Mutating a minibinder against a bacterial VOC domain protein

An arginine on a target loop was the landmark of this binding site: the starting binder met its side chain and backbone from two helices and the turn between them. The target was a bacterial VOC domain-containing protein, and the binder was a helical minibinder of 90 residues. All structures and binding outcomes here were predicted by computation, and none was measured.

Target sequence: MKINFKRIDHIQICIPENKEDEAKRFYIDTLGLREIPKPDYLKVNGGFWLEIADIQLHIGVEKDVAVSKRHPAFEIDQLLAVKEYLISKRISIKEDKPIPGFERFSLYDPFGNRIELLERMTK

Starting binder sequence: GLTIFEKARKYAKELVELKKKGEPFSGSEEYQEAKRKAMSALNAAMQQAGDDEELYKKINKMMNMMMDDDDDDEETLEYFEKELDEIFSQ

Co-folded model of the target and the binder:
Amino acid sequence: MKINFKRIDHIQICIPENKEDEAKRFYIDTLGLREIPKPDYLKVNGGFWLEIADIQLHIGVEKDVAVSKRHPAFEIDQLLAVKEYLISKRISIKEDKPIPGFERFSLYDPFGNRIELLERMTK
Amino acid sequence: GLTIFEKARKYAKELVELKKKGEPFSGSEEYQEAKRKAMSALNAAMQQAGDDEELYKKINKMMNMMMDDDDDDEETLEYFEKELDEIFSQ
């Protein structure tokens, strides 16, 4: 049997309990993501849902968020301008080792979640 | 209470002490808690840096190096201790 993977539907990033307001200041106010409705029966689990590009980003809640190198990567435009913007907001930036054909860097959200941003270099 | 910079120094140094003991990253809740505390305090210190871009850059570099468990040799740990004192003692 060969599984036919179609697309990524969503990614989940977890935050500590009772930190939704701080997370919204980061993901909505600083990163500019748009909140989308979460089904009522799931609201008891805390957290909130966002739109990112053509998929969803689910902010989940867990008791002890691990600090590790695990991370998603998102392709964006205007990488240098975005980096300068995030630095101006004093967001933690990690310079990543280069990948041929791309510029990239990572950032950390307030809870230690690593997020990589990259841009494909055109000639 | 402690100021934001005093907390950053304290919790970052506590993480360095646990790194010196060789605690496995995945096998110790004490190490994970120390990492969360240091990360939170260093993030707050970067926010407190405001217009001081040089202070922000120093704290950010320190945090990135401390969160990377793969390179914690003796020279790196000694660098952390010295740099934490220089960054947060001024």

That arginine, R90, lay in a target segment running from I87 to K94, which faced binder residues M46, Q47, G50, Y56, N60 and N64. Binder M39 and M63 rested against target Y108, while binder K35 and R36 reached target V67 and D64, respectively. Each step mutated the working design, meaning the best design so far, and was compared with it.

Step 1. The binder received D to G at position 51, D to P at 52, E to D at 53 and Y to W at 56. The three acidic residues had only grazed target R90, whereas Y56 had lain against target I87 and R90 and hydrogen-bonded to the I91 backbone. The variant ranked far lower and was dropped. It could not be placed reliably on the target. Losing the tyrosine hydroxyl or reshaping the turn with glycine and proline could each have been responsible.

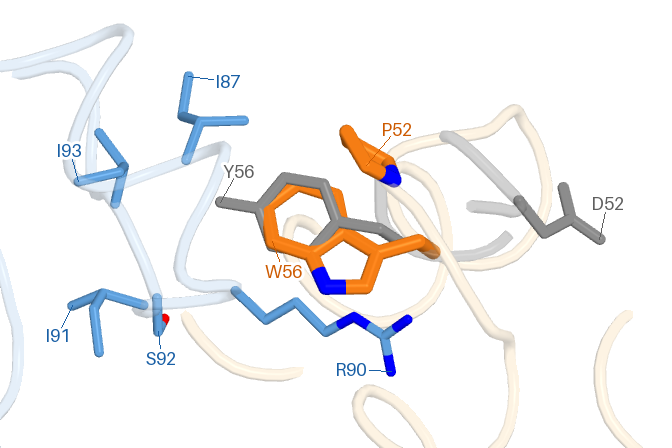
Y to W at position 56 and D to P at 52, with old side chains in gray, new ones in orange, and target residues including I87, R90 and I91 in blue. In every panel, a dashed line is a polar contact in that particular model; the discussion ignores those that don't recur across predictions.

Step 2. M to Y at position 46 was paired with D to Q at 70. M46 had rested on target S92, and D70 had brushed target K69. The pair was expected to make a much weaker binder, so the starting design stayed. No dependable binding mode emerged. A rigid ring may have fitted poorly where flexible methionine had sat, although the two mutations were not separated.

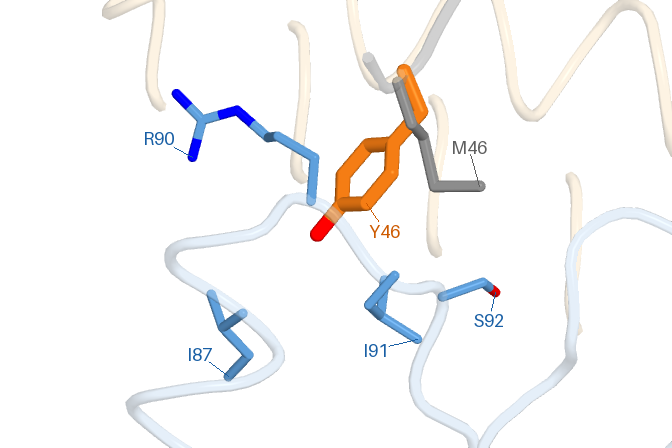
M to Y at position 46, with target I87, R90, I91 and S92.

Step 3. The only mutation was N to F at position 43, in the second helix, where asparagine had made glancing contact with target S92, D109 and P110. The modelled interface improved, and this became the working design. F43 settled against target D109 and P110. Aromatic rings pack well against proline, and the larger side chain probably filled space that asparagine had left open.

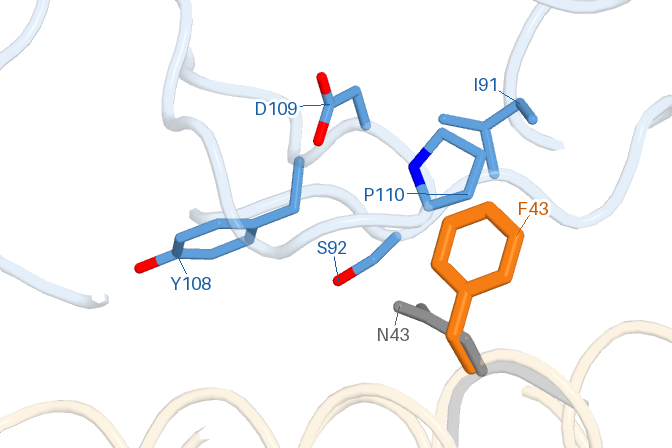
N to F at position 43, with target S92, Y108, D109 and P110.

Step 4. R to E at position 36 reversed a charge in the second helix. R36 had lain against target D64, forming a salt bridge with it and a hydrogen bond to the target V65 backbone. The result was inferior by the score and was not kept. E36 touched target P16 but put a negative charge near D64, so repulsion had probably replaced attraction.

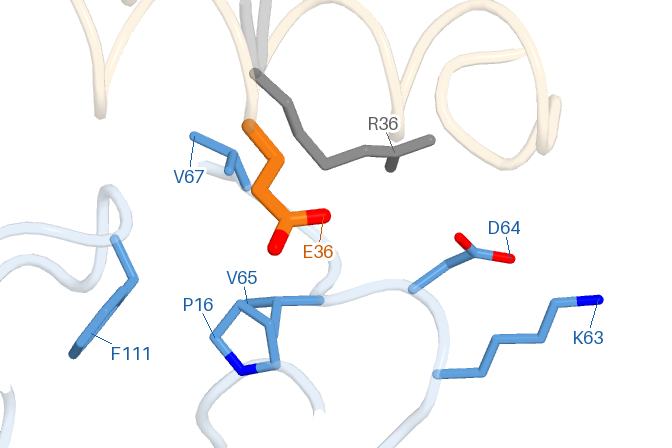
R to E at position 36, with target P16, D64, V65 and V67.

Step 5. In the third helix, N to H at position 60 replaced a residue that had hydrogen-bonded to target S92 and the I93 backbone. This variant ranked far lower and was discarded. The prediction gave no trustworthy complex. An asparagine amide can donate and accept hydrogen bonds in a small space, and the bulkier histidine ring probably could not reproduce that geometry.

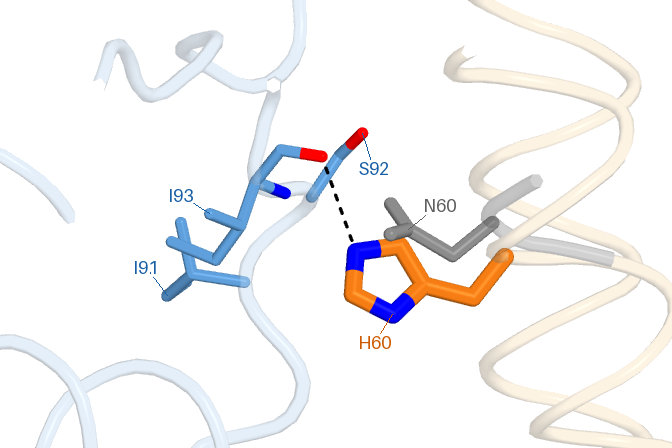
N to H at position 60, with target I91, S92 and I93.

Step 6. The second helix took E to Q at position 29, F to V at 43, M to R at 46 and Q to M at 47. E29 had sat near the like-charged target D64, F43 on target D109 and P110, and M46 on target S92. Q47 had hydrogen-bonded to the target backbone at K89 and R90. The modelled interface deteriorated sharply, and the working design stood. The binder's placement became uncertain. Valine offers less surface than phenylalanine and methionine lacks glutamine's amide, but no single mutation could be blamed.

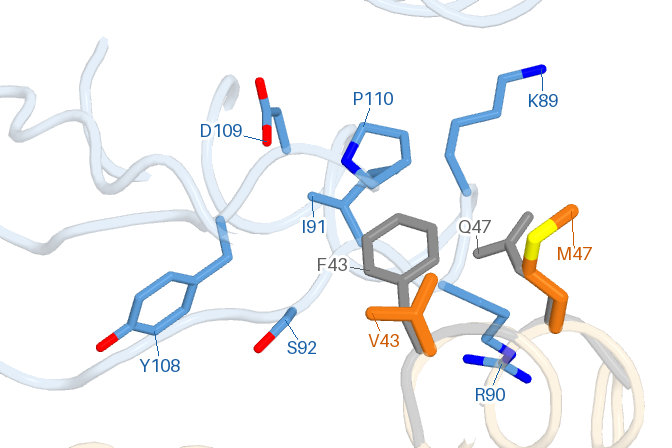
F to V at position 43 and Q to M at 47, overlaid on the earlier design's pose, with target K89, R90, D109 and P110.

Step 7. This step combined E to D at position 29, M to Y at 46, and D to E at both 51 and 70. E29 had been near target D64 and M46 against target S92, while D51 and D70 had skimmed target R90 and K69, respectively. Far inferior by the score, the variant was set aside. It had no reliable docked arrangement. The other mutations preserved charge, so suspicion again fell on tyrosine, though position 70 had also changed both times.

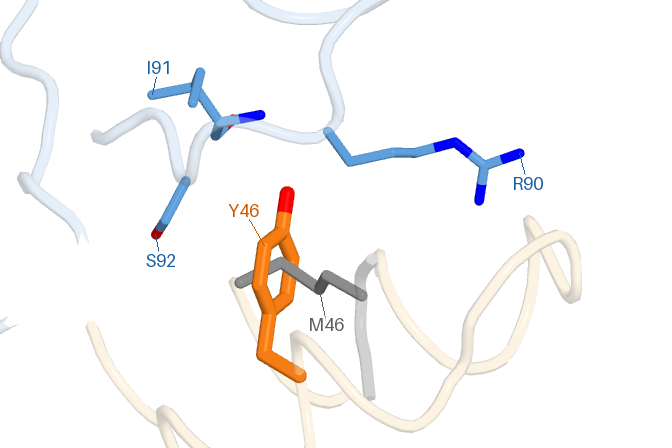
M to Y at position 46, with target R90, I91 and S92.

Step 8. F to K at position 43 exchanged the ring lying on target D109 and P110 for a flexible, positive side chain. A much weaker binder was expected, and F43 stayed. No convincing complex was found. Although acidic D109 might have seemed a partner for lysine, this patch apparently favored nonpolar packing over charge pairing.

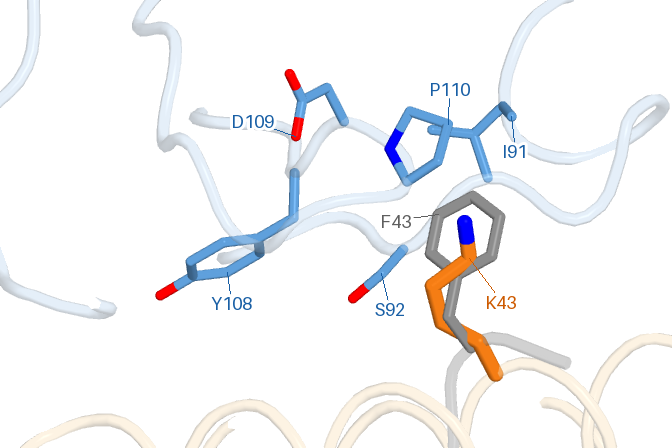
F to K at position 43, with target I91, D109 and P110.

Step 9. M to L at position 46 put a branched side chain where methionine had met target S92. The ranking was essentially unchanged, and the mutation was not adopted. L46 kept the S92 contact, suggesting that a nonpolar residue of similar size sufficed. Binder E53 gained a salt bridge with target R90 and binder N64 a hydrogen bond to target S92, while binder M63 left target Y108.

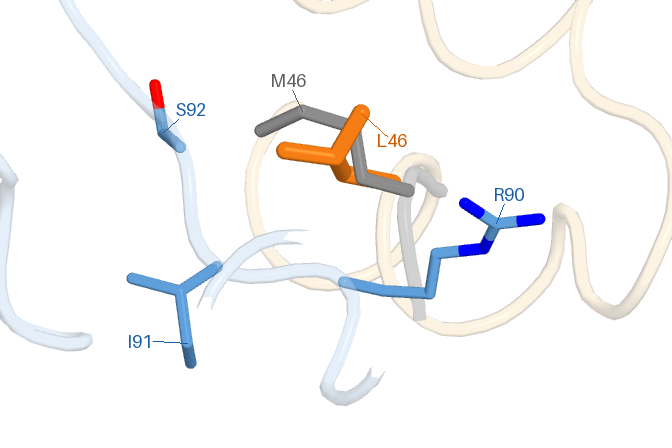
M to L at position 46, with target R90, I91 and S92.

Step 10. T to S at position 3 and I to V at 87 altered opposite ends of the binder chain, where neither residue had held a lasting target contact. The variant was about level by the score and was not retained. Neither new residue engaged the target. Binder E53 paired with target R90, and binder M67 replaced M63 against target Y108, with no evident net benefit.

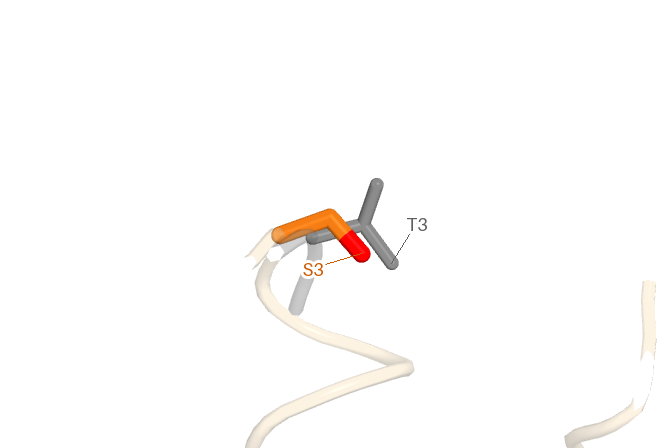
T to S at position 3, with no target residue near enough to draw.

Step 11. I to V at position 4 accompanied E to K at 29. I4, in the first helix, had made no regular target contact, and E29 had sat near target D64. The variant ranked higher and became the working design. K29 formed a salt bridge with D64, while binder R36 lost its contacts there, and binder F43 reached target F26. Turning repulsion into attraction was the likeliest explanation, since V4 stayed off the interface, but the charge reversal was not tested alone.

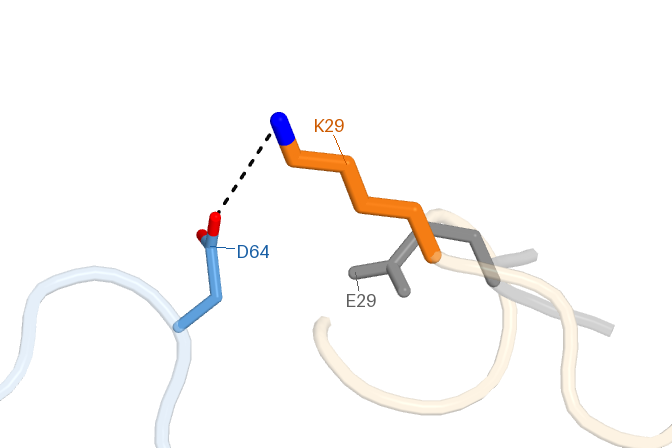
E to K at position 29, with target D64.

Step 12. The mutations were R to W at position 36 and D to R at 51. R36 had lain along target V65 and V67 and hydrogen-bonded to the V65 backbone, while D51 had just reached target R90. The modelled interface deteriorated, and neither was carried forward. W36 met target P16 instead, and R51 remained marginal. Losing the arginine's hold on that loop may have outweighed two contacts gained elsewhere, binder E53 with target R90 and binder M67 with target V67.

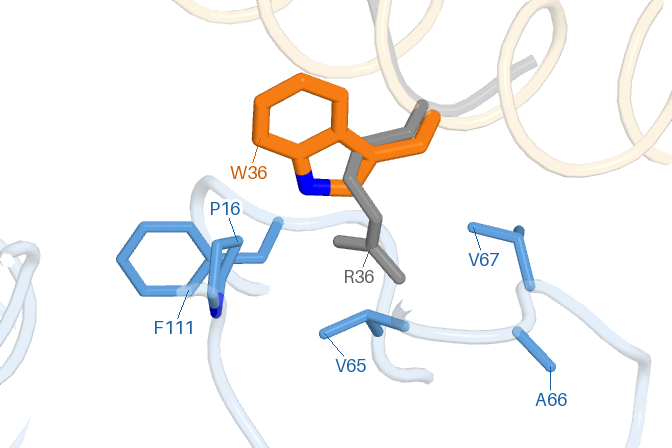
R to W at position 36, with target P16, V65 and V67.

Step 13. K to E at position 29 came with Q to F at 32, F to N at 43 and G to E at 50. K29 had paired with target D64, and Q32 had hydrogen-bonded to the target V67 backbone. F43 had covered target F26, I91, D109 and P110, and the G50 backbone had bonded to target R90. The combination ranked far lower and was rejected. E29 again faced a like charge, F32 scarcely met target V67, and N43 offered a hydrogen bond to the target D109 backbone in place of broad packing. E50 kept the backbone bond. Undoing two earlier mutations plausibly explained much of the loss.

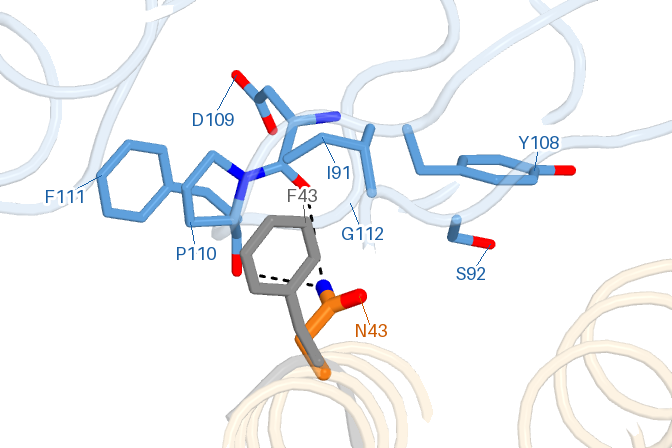
F to N at position 43, with target I91, D109 and P110.

Step 14. M to L at position 46 was tried on the current working design, where methionine still rested on target S92. The two ranked about equally, so methionine remained. L46 touched both target R90 and S92, and binder E53 bridged to R90, but binder M63 lost target Y108. These changes may have cancelled out.

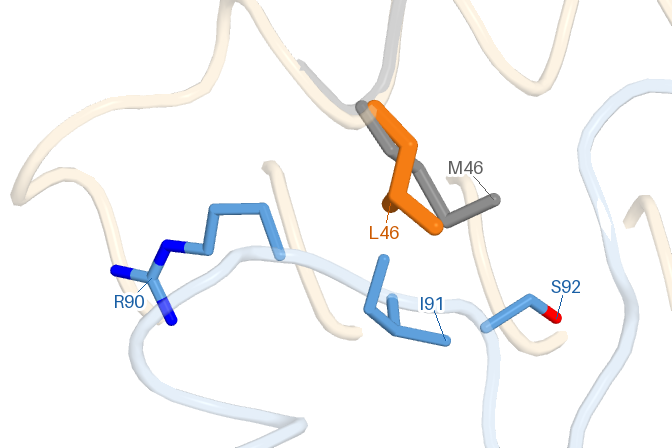
M to L at position 46, beside target R90, I91 and S92.

Step 15. The binder took R to Y at position 9, M to L at 46, M to I at 66 and T to V at 76, one in each helix. Only M46, against target S92, had been in sustained contact. This variant was expected to be a stronger binder, and all four mutations entered the working design. As in step 14, L46 met target R90 and S92, binder E53 bridged to R90, and binder M63 left target Y108. In addition, binder S40 hydrogen-bonded to the target P110 backbone and binder M67 reached target V67. Leucine alone had been neutral, so the other mutations may have adjusted the helical bundle, though the contacts did not show how.

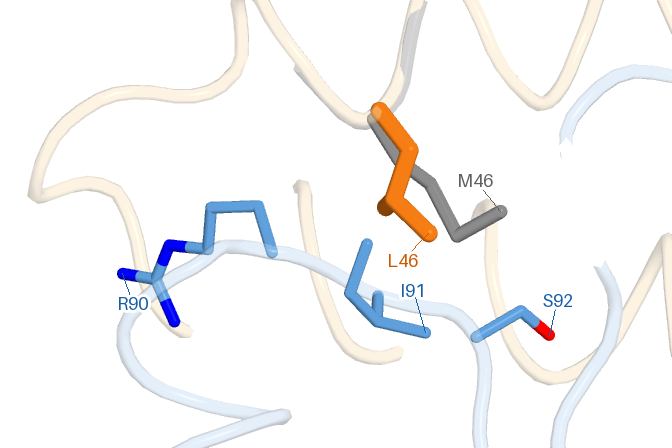
M to L at position 46, shown with target R90, I91 and S92.

Step 16. F to N at position 43 was joined by L to D at 46, M to H at 67 and D to E at 69. F43 had occupied the patch around target P110, L46 had lain on target R90 and S92, and M67 on target V67, S68 and Y108. D69 had formed a salt bridge with target K69. The result was far inferior by the score and was dropped. No credible binding geometry remained, probably because three nonpolar contacts had turned polar at once.

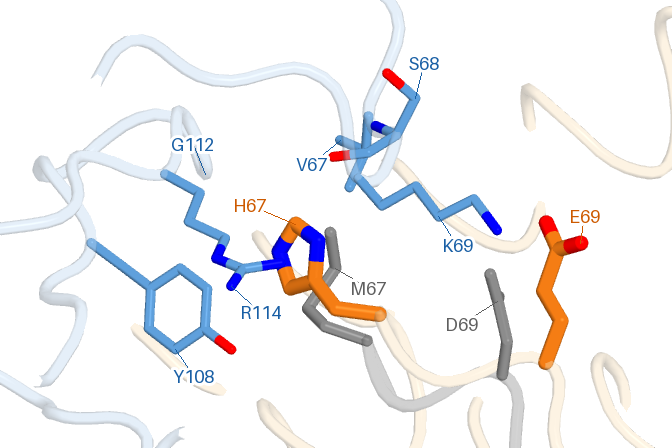
M to H at position 67 and D to E at 69, with target V67, S68, K69 and Y108.

Step 17. E to A at position 14 removed a charge from the first helix, at a site with no persistent target contact. The ranking hardly moved, and the working design was kept. A14 also stayed clear of the target, consistent with a position that mattered little to the interface.

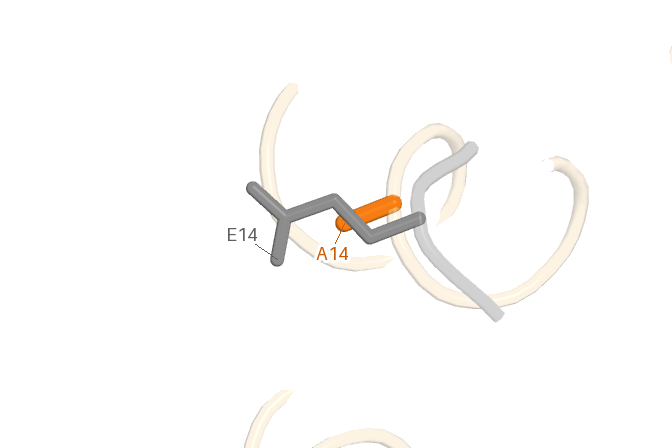
E to A at position 14, with no target residue within drawing range.

The best design overall came from step 15 and ranked far higher than the start. It carried F43 from step 3, V4 and K29 from step 11, and Y9, L46, I66 and V76 from step 15, and its interface was predicted with confidence.

Final binder sequence: GLTVFEKAYKYAKELVELKKKGEPFSGSKEYQEAKRKAMSALFAALQQAGDDEELYKKINKMMNMIMDDDDDDEEVLEYFEKELDEIFSQ

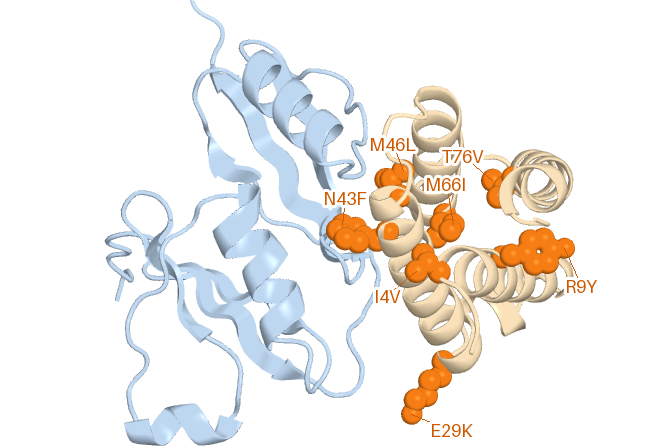
The whole final complex, with the target in pale blue, the binder in pale orange, and side chains that differ from the start as orange spheres.

The predictions favored a binder that combined nonpolar packing with hydrogen bonds to the target's backbone. The clearest preferences were phenylalanine at binder position 43, against target F26, I91, D109 and P110, and a compact amide at 60, against target S92 and I93. Binder Q47, Y56 and N64 supplied further bonds to the target backbone, G50 and E53 held target R90, and methionines at 39, 63 and 67 covered the surface around target S92 and Y108, although none of these was mutated alone. Binder position 46 suited a medium-sized nonpolar residue, either methionine or leucine.

Near target D64 to V67, the predictions favored arginine at binder position 36 and probably lysine at 29, though the lysine's salt bridge was not among the final design's main contacts. They disfavored glutamate at 36, lysine at 43 and histidine at 60. On the less certain evidence of combined mutations, they also argued against tryptophan at 36 or 56, and against tyrosine or a charged residue at 46.